Engineer: The target is a bacterial histidine kinase, and the binder is a 68-residue minibinder.
Target sequence: MKSITRLRRFSVSRICCWKIPKCRCRRGKICRSSCSVQDLLSFARQRPVQREPVQVNGVLRQTIKLRSYDFASHGVEVVEDFEETLTAALGDSQQLQQVFLNILNNAYDAVQEAGQRGRIRIHTRRQAEMIEVAISDNGTGIIDPQRIFDPFYTTKQAGKGTGLGLSICYGIVRAHGGEIQCWNNEAGAGSTFVVRIPVATEAALAAAATKEARP
Starting binder sequence: PEYRTYRYVYEDVDLSEDQEEMLALMHYFMIREANPGYDVGPDDVIVDIYLVDGNLNIEIEARLKKKQ

The two are predicted to dock like this:
Amino acid sequence: MKSITRLRRFSVSRICCWKIPKCRCRRGKICRSSCSVQDLLSFARQRPVQREPVQVNGVLRQTIKLRSYDFASHGVEVVEDFEETLTAALGDSQQLQQVFLNILNNAYDAVQEAGQRGRIRIHTRRQAEMIEVAISDNGTGIIDPQRIFDPFYTTKQAGKGTGLGLSICYGIVRAHGGEIQCWNNEAGAGSTFVVRIPVATEAALAAAATKEARP
Amino acid sequence: PEYRTYRYVYEDVDLSEDQEEMLALMHYFMIREANPGYDVGPDDVIVDIYLVDGNLNIEIEARLKKKQ
Repeated sequence: MKSITRLRRFSVSRICCWKIPKCRCRRGKICRSSCSVQDLLSFARQRPVQREPVQVNGVLRQTIKLRSYDFASHGVEVVEDFEETLTAALGDSQQLQQVFLNILNNAYDAVQEAGQRGRIRIHTRRQAEMIEVAISDNGTGIIDPQRIFDPFYTTKQAGKGTGLGLSICYGIVRAHGGEIQCWNNEAGAGSTFVVRIPVATEAALAAAATKEARP
Repeated sequence: PEYRTYRYVYEDVDLSEDQEEMLALMHYFMIREANPGYDVGPDDVIVDIYLVDGNLNIEIEARLKKKQ
């Protein structure tokens, strides 16, 4: 028997968007045109996005380690296919770890549901001015890959057991100036998620430092 | 369709009231960006925060109207 207690109910119109960086709205009103998704996502993490060099391969290895016991005990193999001299990405390592953890958990759930020997492959490379991370599984696949990040997605796809869901991963990646995509692999062989984050070039680091120094 | 509905539920989360508000704003702007053929205002996005067996849940609902 479930016990349900309502605490708060409100419309977004009550929220003071003046708390959002770069927003100049009056207290108690939402600015319709000057706030961006990137600005909002920076605030939602309770601190500015740190724009530092991130060793993506290291973040991924830590993320895999967090799940390694559970994966091994349930017969799920993780294959690391990392570019050894991968250039650093520009971003916040903790936020990127959260993204990778959510995607990895989704891949794990998919392979467990498929009921066969689960395999998750993680590939990293530099592609032009982006660091690319691909996480592929041999699980059940995704019913609607084009809509899995869409906040309009129906209630039967509502977040369950993850806490933050894939739409939050989309927001974090976009706040890093990156992209996130997914698709089903050919012949019903599971799914692939790809995250792309800008390379930490000297120019990008200098530009990020200037933005953070502003009052 | 004349209307689209949006519903997202966060189950068993540990968020402060400020974080709840920022999450709601995030969804509002994401809905706007993902649905260019539809209108949604801040009054159309409703946030409901409740406990289920002592665990914090957050439900975000919106009803989008097709642009004229």
Structures and outcomes here are computed, not measured: each effect we discuss rests on an interface score from a structure prediction model. The first trial combines R7A/V13I/E21H/D43E on the binder: strand 1, the loop after it, helix 1 and a later loop. Better binder, worse binder, or equivalent?

Analyst: Worse binder, by prediction. Neither the starting design nor the variant settles into a pose that can be trusted, so contacts can't say which of the four substitutions is to blame. The starting design remains the incumbent.

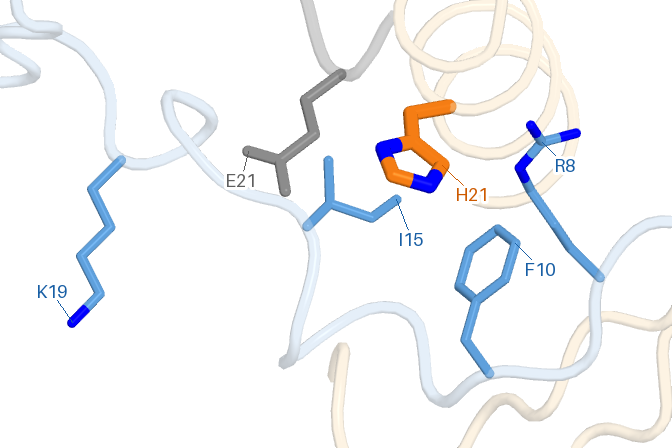
E21H on the binder, with the old side chain in gray, the new one in orange and target residues R8, F10, I15 and K19 in blue. The close-ups each come from a single predicted structure, whose polar contacts are dashed; the text counts only contacts that most of the models share.

Engineer: Next is R7I/E11Q, both in binder strand 1. Each swaps a charged side chain for an uncharged one. Is the effect on affinity positive, negative, or null?

Analyst: Negative, in the prediction. There is still no reliable pose before or after, so the contacts don't explain the drop, and the two substitutions can't be separated. The incumbent is unchanged.

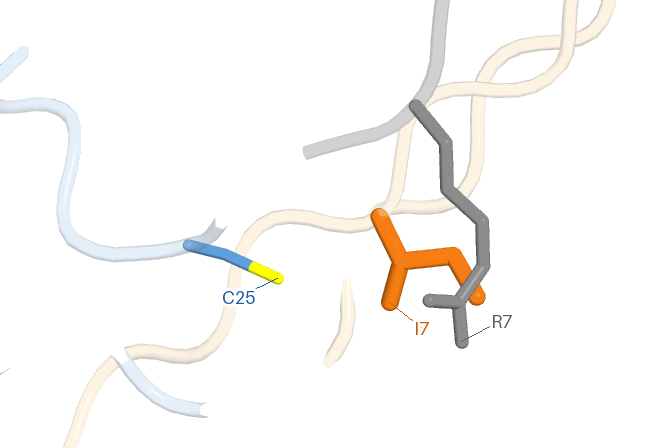
R7I on the binder, with the old binder laid onto the new pose and target residue C25 drawn.

Engineer: Now Y8I/I31L/V47L/Y50F: strand 1, helix 1, and two positions in strand 2. Does this leave the binder's affinity intact?

Analyst: Yes, predicted affinity is about the same. Three of the swaps keep a similar character, while Y8I gives up an aromatic ring. With no dependable placement on the target, that tells us little about any one position. Nothing is carried forward.

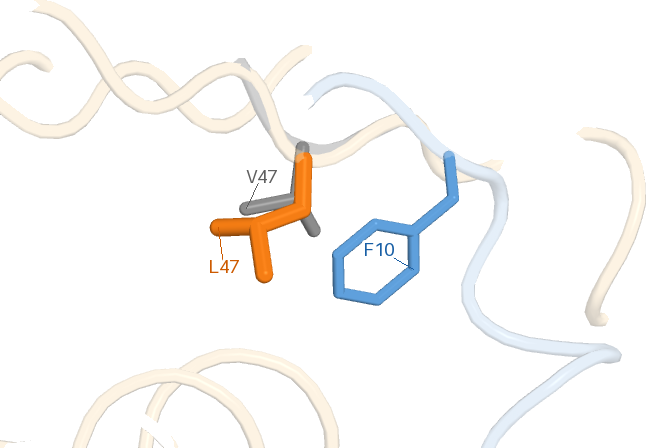
V47L on the binder, with the old binder laid onto the new pose and target residue F10 drawn.

Engineer: E11K alone, then, which reverses a charge in strand 1. Better binder, worse binder, or equivalent?

Analyst: Equivalent, as modelled. The pose remains uncertain on both sides, so there is no contact to interpret. The incumbent is still the starting design, with E11.

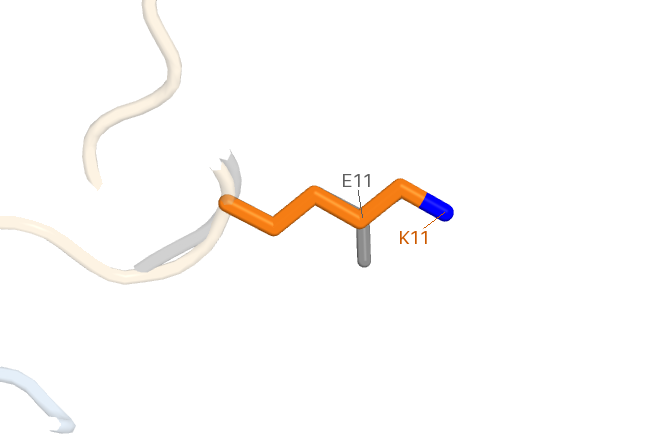
E11K on the binder, with the old binder laid onto the new pose and no target residue close enough to be drawn.

Engineer: The same E11K returns with three helix 1 substitutions: E11K/E21Y/M30Q/E33R. Positive, negative, or null for affinity?

Analyst: Positive, by prediction, and now specific contacts can be read. K11 rests against target Y69. Y21 sits among target F10, I15, K19 and F43, Q30 makes light contact around N106 and D109, and R33's side chain hydrogen-bonds to the backbone of Y153. An aromatic ring plausibly suits the largely greasy patch around Y21 better than a charged glutamate. E11K alone was neutral, but the other three aren't separated. All four substitutions are carried forward.

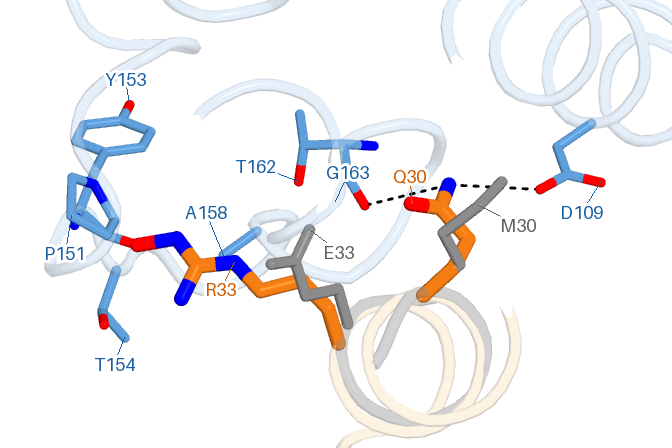
E33R and M30Q on the binder, with the old binder laid onto the new pose and target residues D109, P151, Y153, T154, A158, T162 and G163 drawn.

Engineer: On that new incumbent, K11F/E20Q changes strand 1 and helix 1. Does it leave affinity intact?

Analyst: No, predicted affinity drops. In the incumbent, K11 lies against target Y69 and E20 forms a salt bridge with target R8. The variant has no trustworthy pose, so neither replacement can be placed. Both substitutions remove a charge, and either could be responsible. The incumbent stays.

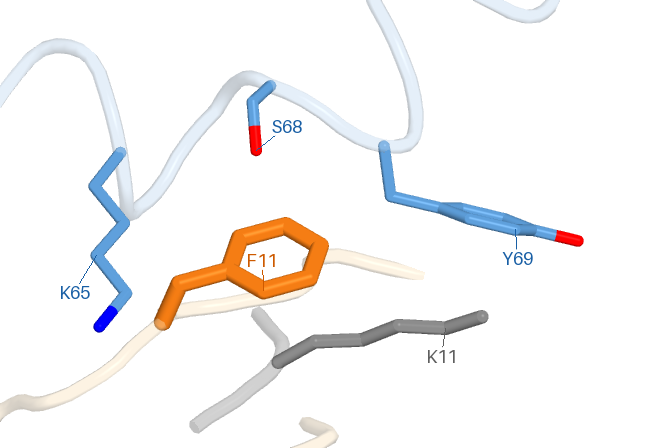
K11F on the binder, with the variant laid onto the earlier design's pose and target residues K65, S68 and Y69 drawn.

Engineer: K11L/P42Y also alters position 11, this time with a proline in the loop before strand 2. Better binder, worse binder, or equivalent?

Analyst: Worse binder, by a wide predicted margin. P42 had been snug against target V12 and S13, with backbone-to-backbone hydrogen bonding to both. The confident pose is lost in the variant. A bulky tyrosine may not fit where the compact proline did, but K11L changes at the same time, so the blame is shared. Neither is kept.

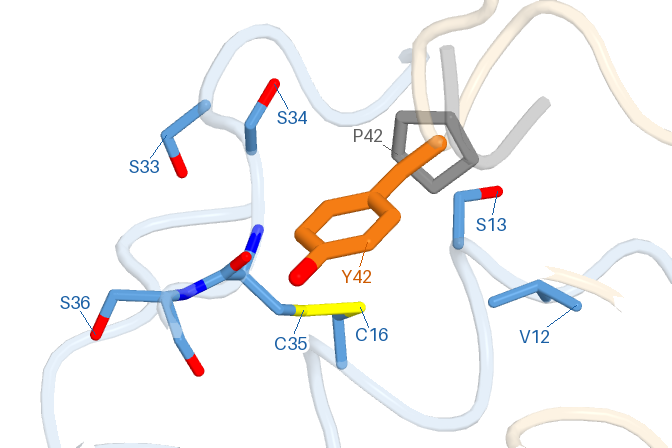
P42Y on the binder, with the variant laid onto the earlier design's pose and target residues V12, S13, C16, S33, S34, C35 and S36 drawn.

Engineer: E20Q comes back, paired with A34Q, also in helix 1. Is the effect on affinity positive, negative, or null?

Analyst: Positive, in the prediction, even though the salt bridge from E20 to target R8 disappears and Q20 finds no lasting partner. Q34 touches target D109 and G161 only lightly, and binder I49 loses its packing on R8. These contacts don't account for the gain. They do show that E20's salt bridge is dispensable in this pairing. Both substitutions join the incumbent.

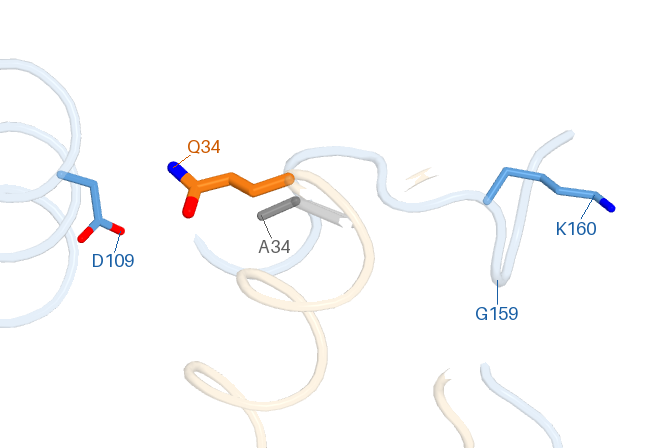
A34Q on the binder, with target residues D109, G159 and K160 drawn.

Engineer: Y8F/F29R/R32Q/R33E touches strand 1 once and helix 1 three times. Does affinity survive intact?

Analyst: No, it is predicted to fall sharply, and the confident pose goes with it. Before, F29 packed against target L40 and L164, while Y8, R32 and R33 made only light contacts. Putting a charged arginine against two leucines is a likely problem, though four simultaneous substitutions leave that unproven. The incumbent holds.

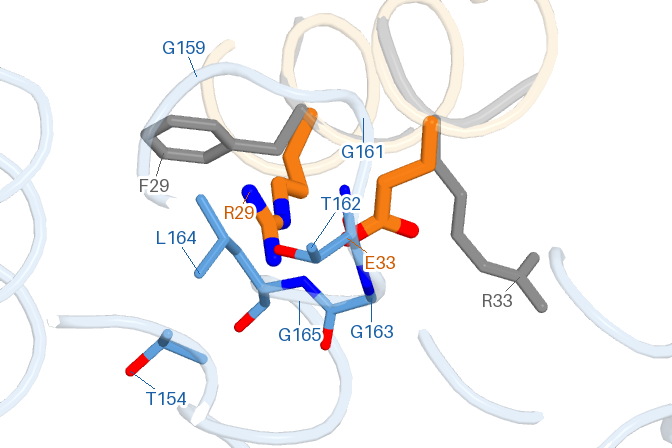
F29R and R33E on the binder, with the variant laid onto the earlier design's pose and target residues T154, G159, G161, T162, G163, L164 and G165 drawn.

Engineer: Y8H/L25I/D48H/Y50W spans strand 1, helix 1 and strand 2. Better binder, worse binder, or equivalent?

Analyst: Worse binder, and the modelled loss is large. L25 had packed on target I15, L40 and F43, and D48 had bridged to target R6 and R9. Y8 and Y50 made lighter contacts. No reliable pose remains. Losing D48's negative charge opposite two arginines is a reasonable suspect, but not an isolated one. All four are dropped.

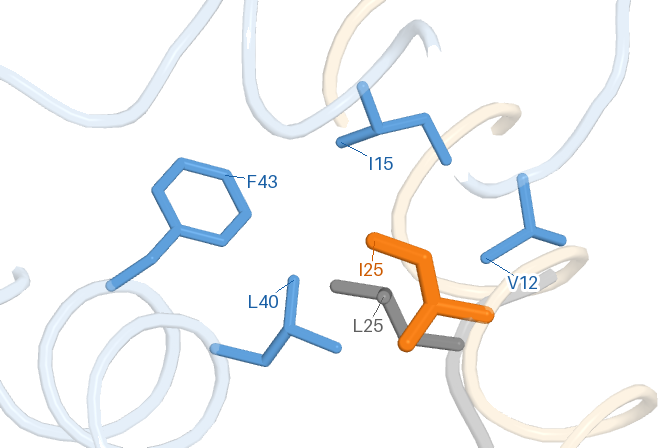
L25I on the binder, with the variant laid onto the earlier design's pose and target residues V12, I15, L40 and F43 drawn.

Engineer: K65R is a single substitution in strand 3, keeping the positive charge. Positive, negative, or null?

Analyst: Null, as computed. Neither lysine nor arginine holds a steady contact with the target here, which fits the flat result. Binder R33 picks up packing on target I148, without a predicted benefit. K65 is retained.

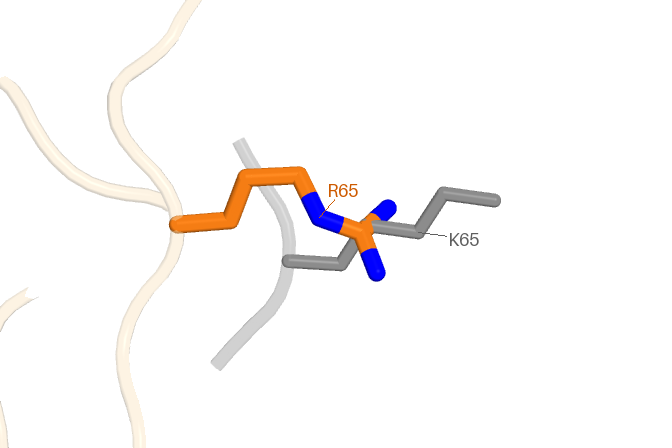
K65R on the binder, with no target residue close enough to be drawn.

Engineer: Y8R/Y10Q/Y21L/I46L removes three tyrosines and reshapes a strand 2 side chain. Does the binder keep its affinity?

Analyst: No, predicted affinity drops. Q10 only grazes target R67 and N105, where Y10 packed on L66 and R67. L21 still meets F10, W18 and K19, but loses I15 and the hydrogen bond to R8. L46 keeps S11 but not R9. P42 gains contacts with S11, V37 and L40, yet these don't offset the loss. Fewer aromatic rings at the interface may be the cause, with no single culprit identified. The incumbent stands.

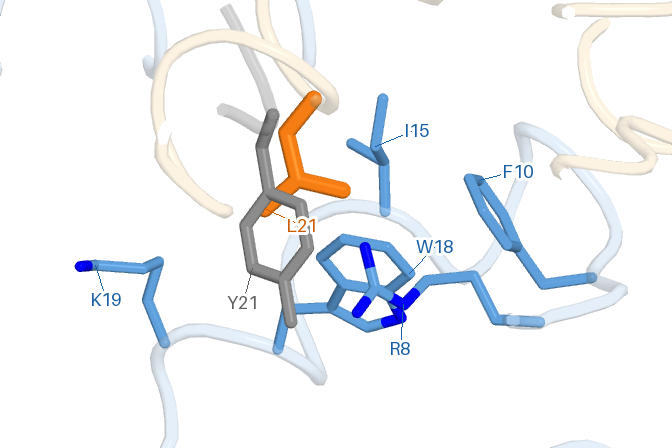
Y21L on the binder, with target residues R8, F10, I15, W18 and K19 drawn.

Engineer: V40I alone adds a little greasy bulk in a binder loop. Better binder, worse binder, or equivalent?

Analyst: Better binder, by a large predicted margin. Yet neither V40 nor I40 has a steady target contact. The one noted gain is elsewhere: R32's side chain hydrogen-bonds to the backbone of target K160. That seems thin support for so large an effect, so the contacts leave it mostly unexplained. V40I is carried forward.

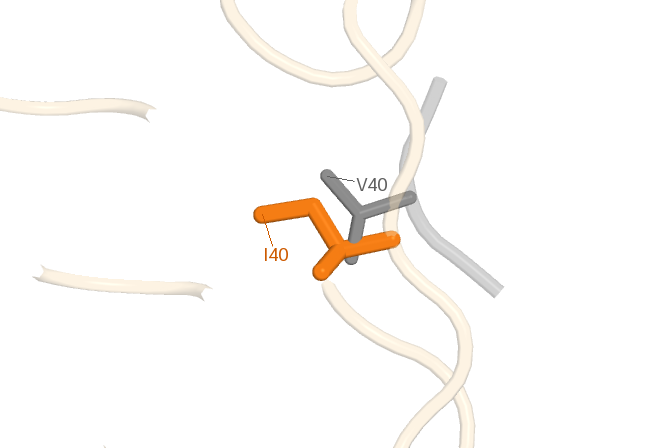
V40I on the binder, with no target residue close enough to be drawn.

Engineer: D14W/Q34N pairs a loop position with one in helix 1. Is the effect positive, negative, or null?

Analyst: Negative, by prediction. W14 loses even the faint contact D14 had with target L66, and N34 meets D109 less firmly than Q34 did, perhaps because asparagine is shorter. Y8 also loses its packing on Y108 and D109 and its hydrogen bond to D109. New hydrogen bonds from Q19 to Q97 and Q20 to R8 don't compensate. Neither substitution is kept.

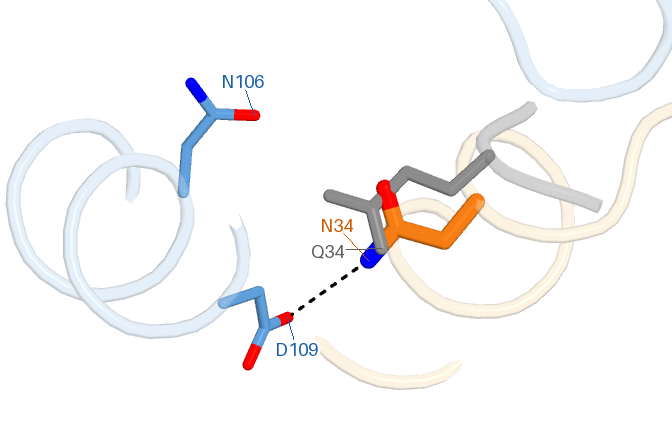
Q34N on the binder, with target residues N106 and D109 drawn.

Engineer: Y10Q now stands alone in strand 1. Does affinity stay intact?

Analyst: No, the expected drop is large, and this time one substitution owns it. Y10 packs on target L66 and R67 and hydrogen-bonds to N105; Q10 barely reaches L66. The pose shifts, and Y8 loses its contacts with Y108 and D109. Glutamine is polar but has no aromatic ring, which probably matters here. Y10 stays.

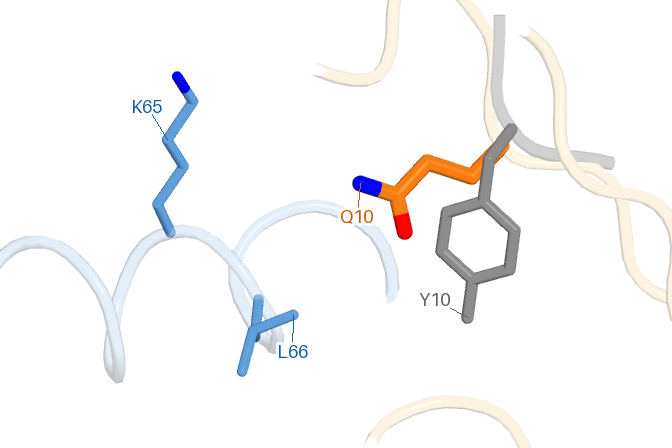
Y10Q on the binder, with the old binder laid onto the new pose and target residues K65 and L66 drawn.

Engineer: D43Y, also alone, trades a charged loop side chain for an aromatic one. Better binder, worse binder, or equivalent?

Analyst: Worse binder, again by a large modelled margin. D43 hydrogen-bonds to target S13 and packs on I30. Y43 packs on S13 and S34 instead, without that hydrogen bond. L25 also loses F43, and M26 loses G165. The small, charged aspartate appears to suit this spot better than a bulky ring. The substitution is rejected.

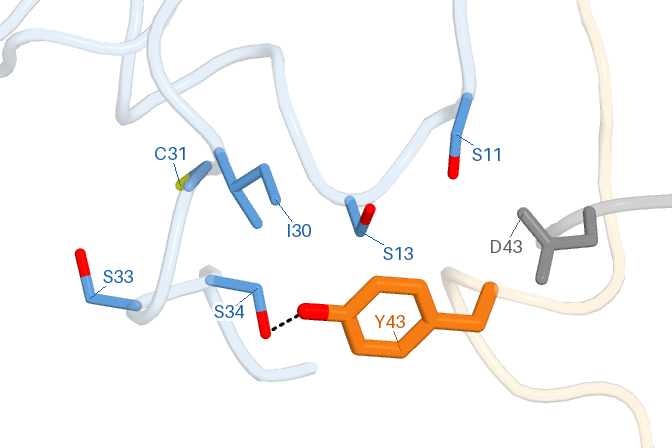
D43Y on the binder, with target residues S11, S13, I30, C31, S33 and S34 drawn.

Engineer: Which design is the overall best, and what does this target want from a binder?

Analyst: The best is the incumbent that took in V40I, predicted to be far better than the start. It carries E11K/E20Q/E21Y/M30Q/E33R/A34Q/V40I.
Final binder sequence: PEYRTYRYVYKDVDLSEDQQYMLALMHYFQIRRQNPGYDIGPDDVIVDIYLVDGNLNIEIEARLKKKQ

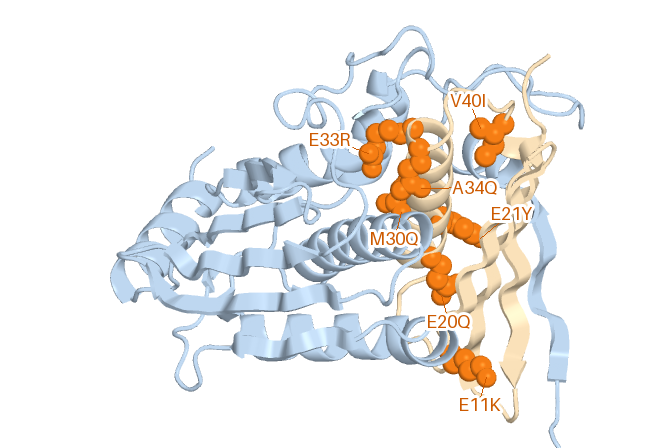
The whole final complex, with the target in pale blue, the binder in pale orange and the side chains that differ from the start as orange spheres.

Engineer: And the lessons by position?

Analyst: The predictions favor an aromatic at position 10, against target L66 and R67; that is the clearest lesson, since Y10Q fails alone. They also favor aspartate at 43, beside S13. Tyrosine at 21 suits the patch around F10, I15 and W18, though its effect is never isolated.

Helix 1 presents a greasy face: M22, L25 and F29 meet target F43, L40 and L164. Charge there looks risky, on the evidence of a combined trial. Nearby, polar Q30 and R33 hydrogen-bond around N106.

Target R6, R8 and R9 call for negative charge, supplied by D48 and E17, while E20 proves expendable. Strand 2 also pairs backbone to backbone with the target's strand from T5 to F10, and P42 extends that pairing to V12 and S13.

Lysine at 11 is neutral alone in the starting design; later replacements by phenylalanine or leucine coincide with losses, but always with a partner substitution. Position 65 tolerates arginine. And V40I is a caution: a large predicted gain can come from a residue that has no steady contact with the target.